# A helical minibinder against a bacterial metal-binding protein

The starting design, a 74-residue minibinder, lay with its second helix across a metal-binding protein from Ectothiorhodospiraceae.

Target: MGQLIATDKDIKVFKTPYCGCCNDWVTYMEQEGFTVEAVDVSQEQLNRLKYHGGLQPGMGSCHTAFIDGYLIEGHVPASDIRRLLDQQPDVAGLAVPGMPVGSPGMEMGDRFDAFDVITFDRSGQSEVFSRHNQN

Starting design: RETIEERLKRNPKAFNYLISKYIKYEVELEKYGEIEGKEEKLIEFLREEAKKLEGFSNLSLEEIREVYEILKNA

Predicted starting complex, target first:
């Protein structure tokens, strides 16, 4: 397993330049205590990051982030990222497919749609890592 | 004998690290508009970054060029 030099609070977020909800997630992560580096890339570069990091078609979102060698796709809650970093599971990363209303950075008034955070690995296997807004 | 591509596929943390560093550095090079020797700069960059990864720290120049081609064509 590769060793990473960056701290567990350093997260790099790749997004296209004009993504409003991506910027909202960046702000959320900063409020949660992470040091965030946002890197503007082309859509083509973003697609390369997503799909060669092990993410399967249909799991994509508006931004792709990396922390401690894990790929974090989309509007993942900070609590799940902290648990991932603590448990160090043998997976490629976490994803919240799409942009569920009420997920972090997607707050739209008082609407909170249910969504799952999933793990994924390079074989295409995924499992539910956490469930949110299940009422 | 396992290829470089196979080694990257079975080590997602190493692959995630290298592709994220590659794309970030590529963006930096493009920012300045003058990219004479861009391939050599990216290969040298990848060589230094790979030294930080267990299992990829002792790659030959030929193996690093193979990593570059995989990431370039990703």
């Amino acid at each position: 397993m590769g060793q990473l030099i960056a701290t567990d609070k350093d997260i790099k977020v790749f997004k296209t330049p004009y993504c409003g909800c991506c910027n909202d997630w960046v702000t959320y992560m900063e409020q949660e205590g992470f040091t965030v580096e946002a890197v503007d890339v082309s859509q083509e570069q973003l697609n390369r990051l997503k799909y060669h990091g092990g993410l399967q078609p249909g799991m994509g979102s508006c931004h792709t982030a990396f922390i401690d060698g894990y790929l974090i796709e989309g509007h993942v809650p900070a609590s799940d990222i902290r648990r991932l970093l603590d448990q160090q599971p043998d997976v490629a990363g976490l994803a919240v497919p799409g942009m569920p209303v009420g997920s972090p950075g997607m707050e739209m008034g008082d609407r909170f749609d249910a969504f799952d955070v999933i793990t994924f690995d390079r074989s295409g296997q995924s499992e539910v890592f956490s469930r949110h807004n299940q009422n | 004998r396992e290829t470089i591509e196979e080694r990257l596929k079975r080590n997602p943390k190493a692959f995630n690290y290298l592709i994220s560093k590659y794309i970030k550095y590529e963006v930096e090079l493009e920012k300045y508009g003058e990219i004479e020797g861009k391939e050599e700069k990216l290969i040298e960059f990848l060589r230094e970054e790979a030294k930080k990864l267990e299992g990829f720290s002792n790659l030959s120049l030929e193996e690093i060029r193979e990593v570059y081609e995989i990431l370039k064509n990703a």

The binder's helix 2 met a surface of strands and helix that included the target's Phe14, Leu49 and Phe66, with polar contacts at either end. The binder's tail reached the target's Arg48 and His52. Nothing was measured in a lab: every structure and every effect on binding was computed.

## The middle of helix 2

The first step put tryptophan in place of Ile23, which rested against the target's Phe14, Gln45 and Leu49, and tyrosine in place of Lys72, whose backbone hydrogen-bonded to the target's Arg48. With these swapped in, the design ended up a far weaker predicted binder. It could not be placed reliably on the target. Tryptophan may have been too bulky for a site shaped around isoleucine, though the tyrosine could share the blame.

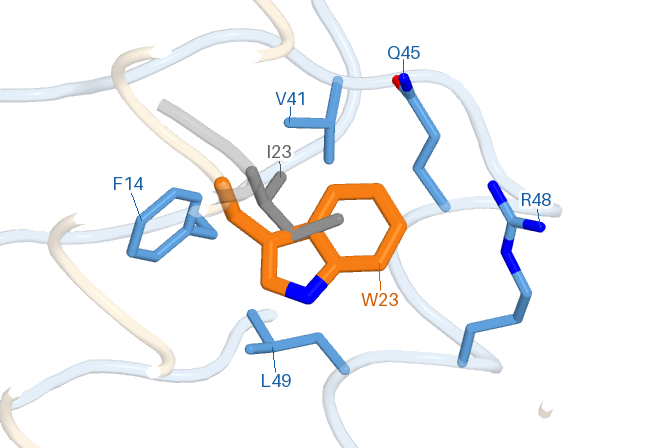
Tryptophan in place of Ile23 near the target's Phe14, Gln45 and Leu49, with the old side chain gray, the new one orange and target residues blue. Each close-up shows one of several predicted models, with close polar atoms joined by dashes; the discussion ignores those that don't recur across predictions.

The next step returned to the starting design, with glycine in place of that same Ile23 and histidine in place of Glu26, which hydrogen-bonded to the target's Gln45 and formed a salt bridge with its Arg48. For this binder, the pair greatly hindered predicted binding. No dependable arrangement emerged. Glycine leaves a cavity and loosens helices, while histidine lacks the negative charge that suits arginine, so either could have been responsible.

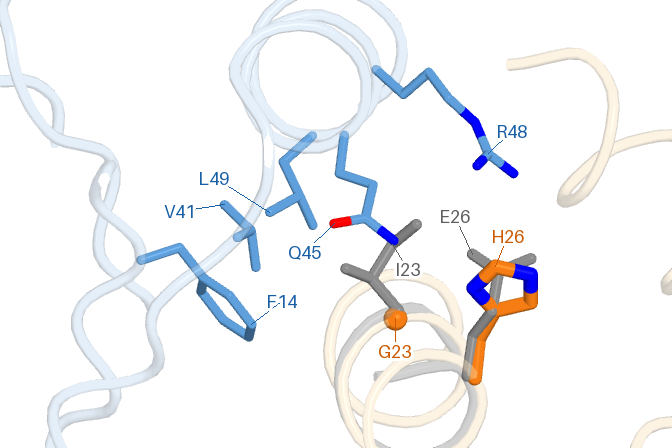
Glycine in place of Ile23 and histidine in place of Glu26, laid onto the earlier pose beside the target's Phe14, Gln45, Arg48 and Leu49.

## The start of helix 2

Asparagine went in place of Lys13, which bonded to the target's Asp68 and Gln88 and lay against its Gly69 and Tyr70. Arginine also went in place of the binder's Lys52, which grazed the target's Ile5. Upon these changes, the modelled complex formed much less readily. Asn13 kept only the Gly69 contact, probably because it was too short and uncharged to replace lysine. New hydrogen bonds, including one between the backbones of Arg52 and the target's Ile5, did not compensate.

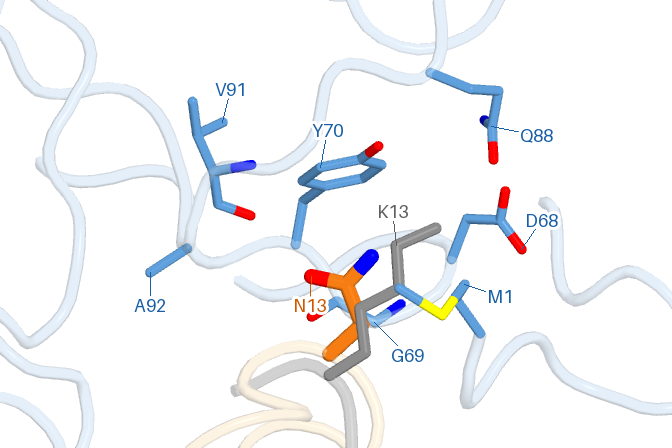
Asparagine in place of Lys13, with the target's Asp68, Gly69, Tyr70 and Gln88.

Then came methionine in place of Asn16, which touched the target's Phe66 and hydrogen-bonded to its Gly69 backbone, and histidine in place of Glu54, which brushed the target's N-terminus. As a result, much predicted affinity was lost. Met16 reached the target's His52, Gly53 and Phe66, but the Gly69 bond disappeared, as did Lys13's bond to the Asp68 backbone. His54 made no lasting contact. Extra nonpolar packing seemed a poor trade for these hydrogen bonds.

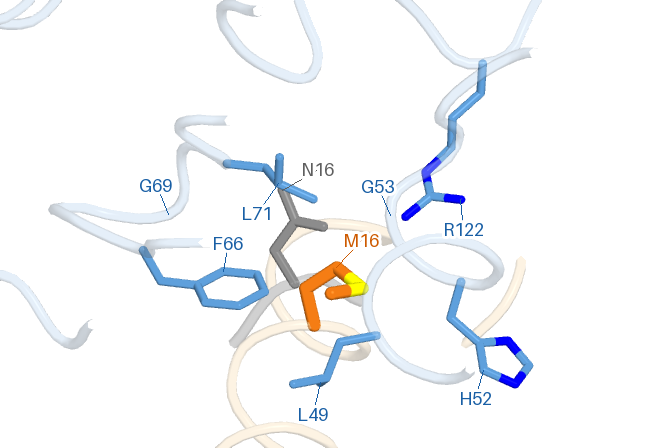
Methionine in place of Asn16, among the target's His52, Gly53, Phe66 and Gly69.

## Facing the target's Gln45, Arg48 and Leu49

The following step placed leucine at Ile19, which leaned on the target's Leu49, and proline at Glu26, the partner of its Gln45 and Arg48. Taken together, these appeared to strongly disfavor binding in the prediction. The binder's position became uncertain. Proline was the likelier culprit, since it both removes the charge and interrupts a helix's backbone hydrogen bonding.

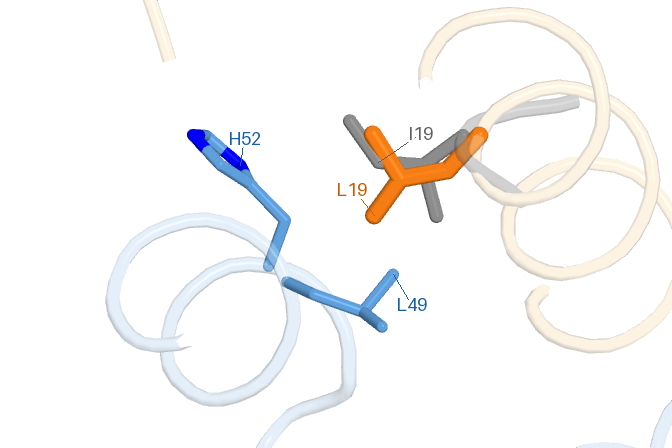
Leucine in place of Ile19, near the target's Leu49 and His52.

Another step tried tryptophan in place of Ile19, beside the target's Leu49, and leucine in place of Lys9, which only skimmed the target's Arg122. This swap left a much weaker predicted binder. No trustworthy complex was available to explain why, although the broad double ring may have crowded the target's helix.

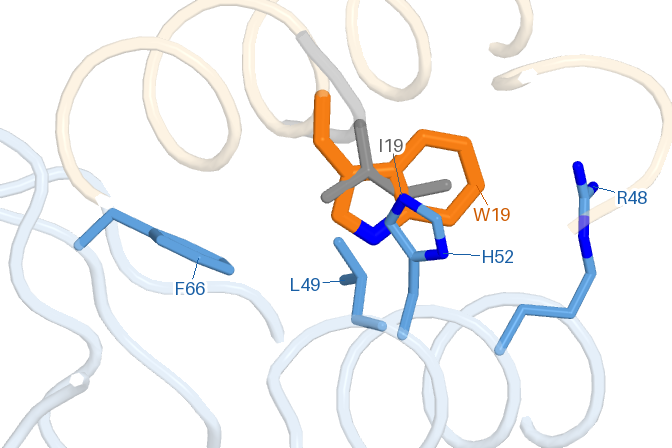
Tryptophan in place of Ile19, with the target's Arg48, Leu49, His52 and Phe66.

Next, aspartate went in place of Glu26, the partner of the target's Gln45 and Arg48, and isoleucine in place of Val27, which touched its Val41. For this binder, the two sharply hindered predicted binding. Again the docking was unresolved. Each change differed by just one carbon: aspartate may have fallen short of Arg48 despite keeping the charge, or isoleucine may have needed too much room.

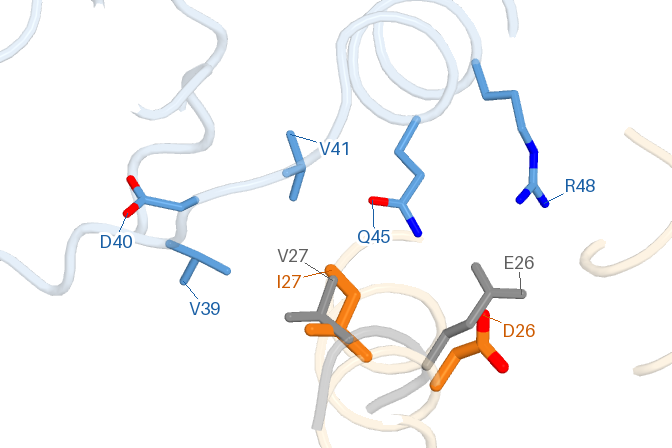
Isoleucine in place of Val27 and aspartate in place of Glu26, near the target's Val41, Gln45 and Arg48.

Tyrosine was then tried in place of Ile19, against the target's Leu49, with glutamine in place of Lys72, whose backbone held the target's Arg48. Upon these changes, the modelled complex formed less readily. Tyr19 spread across the target's Arg48, Leu49 and His52, but the binder's Leu71 and Gln72 no longer bonded to Arg48. A ring could evidently fit here, though perhaps by displacing the tail.

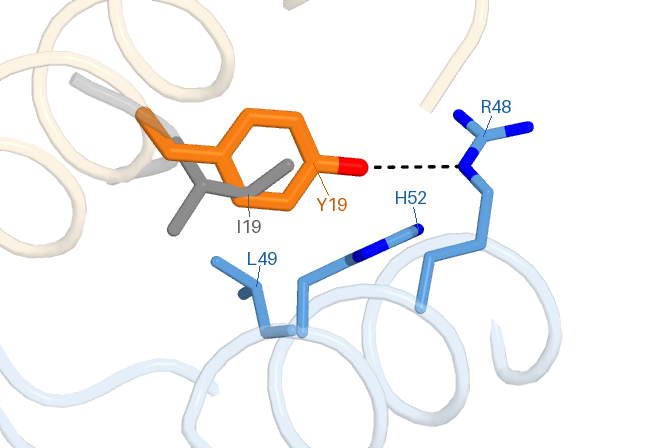
Tyrosine in place of Ile19, beside the target's Arg48, Leu49 and His52.

## Polar contacts along helix 2

One step put aspartate in place of Asn16, the contact for the target's Phe66 and Gly69, and glutamate in place of Lys24, which lay against the target's Lys12 and Phe14 and paired with its Glu37. As a result, predicted affinity was lost. Asp16 formed a salt bridge with the target's Arg122 and Glu24 with its Lys12. However, Asp16 abandoned the old contacts, Lys13 lost hydrogen bonds, and Glu24 sat near the like-charged Glu37, which probably outweighed the gains.

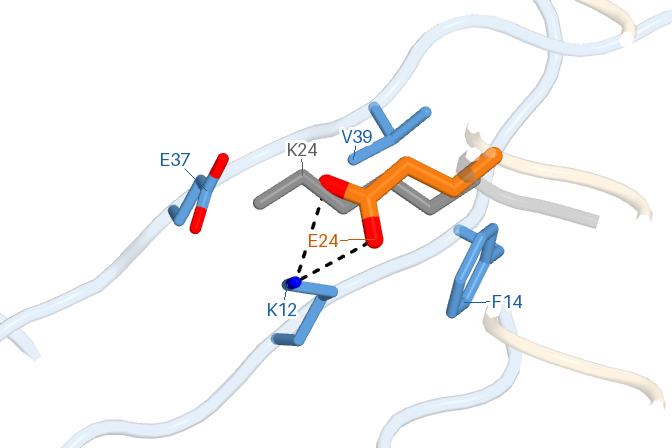
Glutamate in place of Lys24, with the target's Lys12, Phe14 and Glu37.

Serine then went in place of Asn16, by the target's Phe66 and Gly69, and arginine in place of Glu30, which lightly touched its Gln45. Taken as a pair, they appeared to disfavor computed binding heavily. The binder found no convincing position. Serine may have been too short to reach Gly69, and arginine may have been unwelcome near the target's positive Arg48.

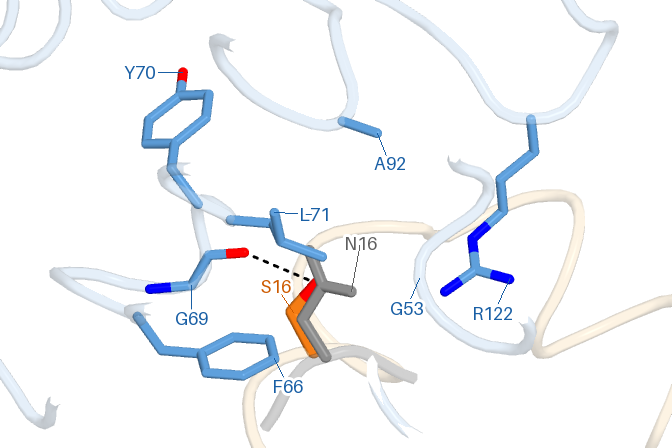
Serine in place of Asn16, near the target's Phe66, Gly69 and Arg122.

The next step put isoleucine in place of both Lys24, the partner of the target's Glu37, and Val27, the neighbor of its Val41. With these swapped in, the design became a far weaker predicted binder. Ile24 touched the target's Lys12, Phe14 and Val39, and Ile27 added its Gln45, but the Glu37 salt bridge was gone. That loss was a plausible cause, although Ile27 had also featured in an earlier large decline.

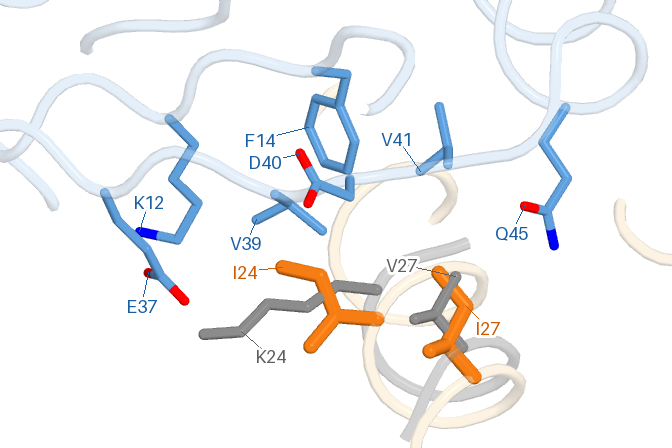
Isoleucine in place of Lys24 and Val27, with the target's Phe14, Glu37, Val39 and Val41.

## Around the target's His52, Phe66 and Arg122

With the starting design still the best so far, tyrosine went in place of Lys9, at the fringe of the target's Arg122, and proline in place of Ala74, which rested on its His52. For this binder, the pair greatly helped predicted binding, and both changes were carried forward.

Tyr9 settled against Arg122, plausibly because an aromatic ring suits arginine's flat, charged group better than lysine or leucine does. Pro74 made only light contact, but the tail traded its backbone bonds to Arg48 for one from the binder's Ile70 to His52. The binder's Asn16 also gained a bond to Arg122, and Ile19 reached the target's Phe66. Neither change could be credited alone.

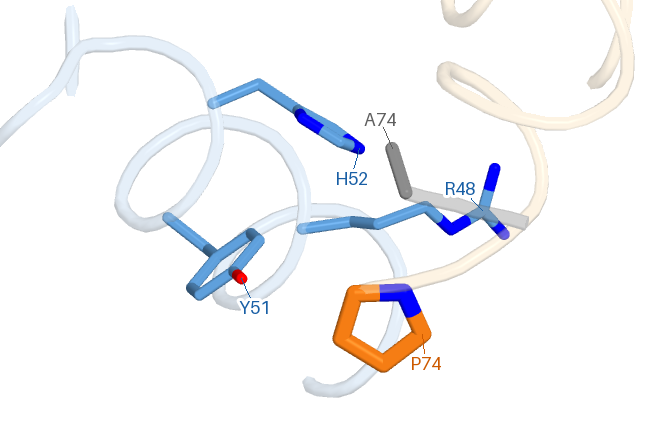
Proline in place of Ala74, beside the target's Arg48, Tyr51 and His52.

On this new background, lysine went in place of Ser20, which nestled against the target's Phe14 and Phe66, and valine in place of the binder's Leu71, which now just brushed the target's Arg48 and His52. Upon these changes, the modelled complex formed less readily. Val71 made a backbone bond to His52, while Lys20 kept both phenylalanine contacts and reached the target's Lys12. Placing a positive charge between nonpolar rings and near another lysine was probably costly.

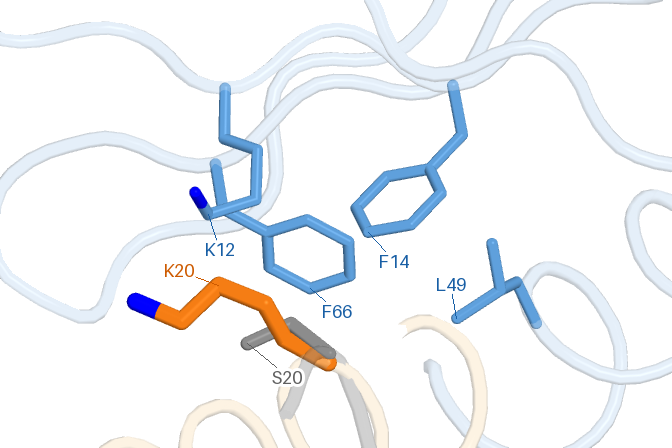
Lysine in place of Ser20, among the target's Lys12, Phe14, Leu49 and Phe66.

Methionine was next put in place of both Phe15, which touched the target's His52 and Arg122, and Lys38, which had no persistent target contact. As a result, predicted affinity was gained, and this became the best design so far. Met15 kept only His52, Met38 stayed clear of the target, and Asn16 lost its Arg122 bond. The contacts did not explain the gain.

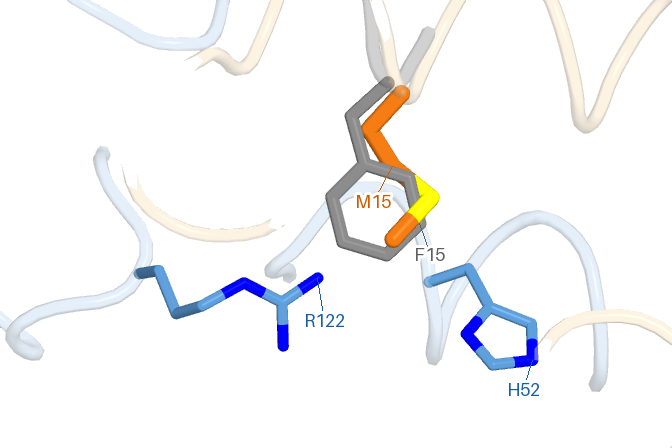
Methionine in place of Phe15, with the target's His52 and Arg122.

A further step put glycine in place of Ser20, by the target's Phe14 and Phe66, and aspartate in place of Ile23, by its Phe14, Gln45 and Leu49. Taken together, these appeared to strongly disfavor predicted binding. No credible docking remained. Aspartate would bring charge onto a nonpolar patch, and both residues tend to weaken helices.

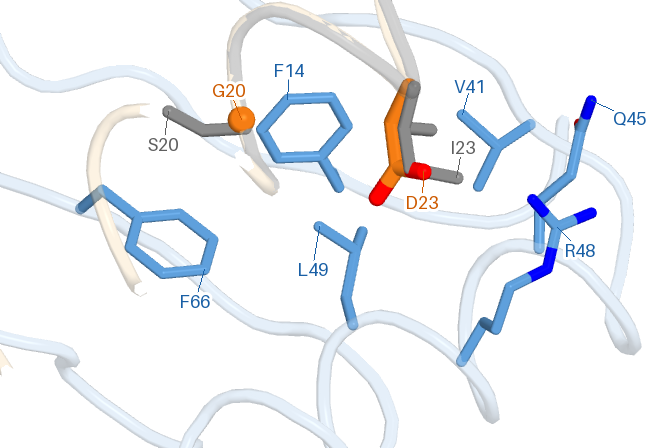
Aspartate in place of Ile23 and glycine in place of Ser20, laid onto the earlier pose near the target's Phe14, Leu49 and Phe66.

Phenylalanine then went in place of Met15, which touched the target's His52, and alanine in place of Pro74, which grazed its Arg48, Tyr51 and His52. With these original residues swapped back in, the design was a weaker predicted binder. Phe15 regained Arg122 and Ala74 lay against Arg48 and Tyr51, so lost contacts were no obvious explanation. The result suggested that Met15, Pro74 or both had been contributing.

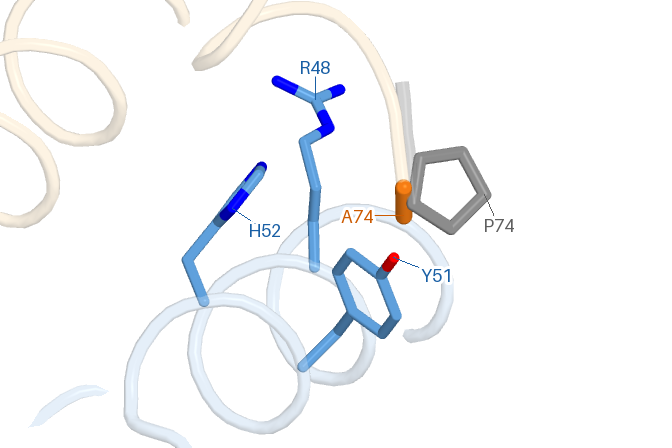
Alanine in place of Pro74, near the target's Arg48, Tyr51 and His52.

## The interface as a whole

The best design overall carried Tyr9, Met15, Met38 and Pro74, and was predicted to bind far better than the start, with a confidently modelled interface.

Final design: RETIEERLYRNPKAMNYLISKYIKYEVELEKYGEIEGMEEKLIEFLREEAKKLEGFSNLSLEEIREVYEILKNP

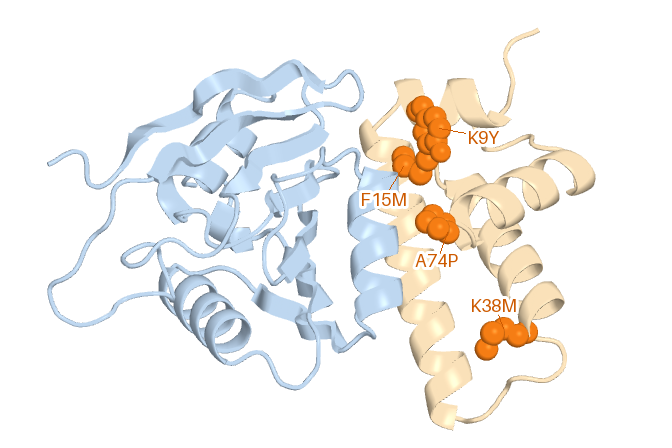
The whole final complex, with the target pale blue, the binder pale orange and side chains that differ from the start as orange spheres.

Because changes came in pairs, single-position lessons remained inferences. The predictions favored keeping the binding face of helix 2: medium-sized nonpolar Ile19, Ile23 and Val27 against the target's Leu49, Phe14 and Val41, and small, uncharged Ser20 by its Phe66. Around these, they favored Lys13 for the target's Asp68 and Gln88, Asn16 for its Gly69 backbone, Lys24 for its Glu37, and full-length Glu26 for its Gln45 and Arg48.

Gains came outside that core, in designs with an aromatic Tyr9 against the target's Arg122 and with flexible Met15 and a proline-ended tail near its His52. The predictions argued against bulky rings or new charges in the nonpolar center, glycine or proline within helix 2, and giving up well-placed polar bonds for extra packing.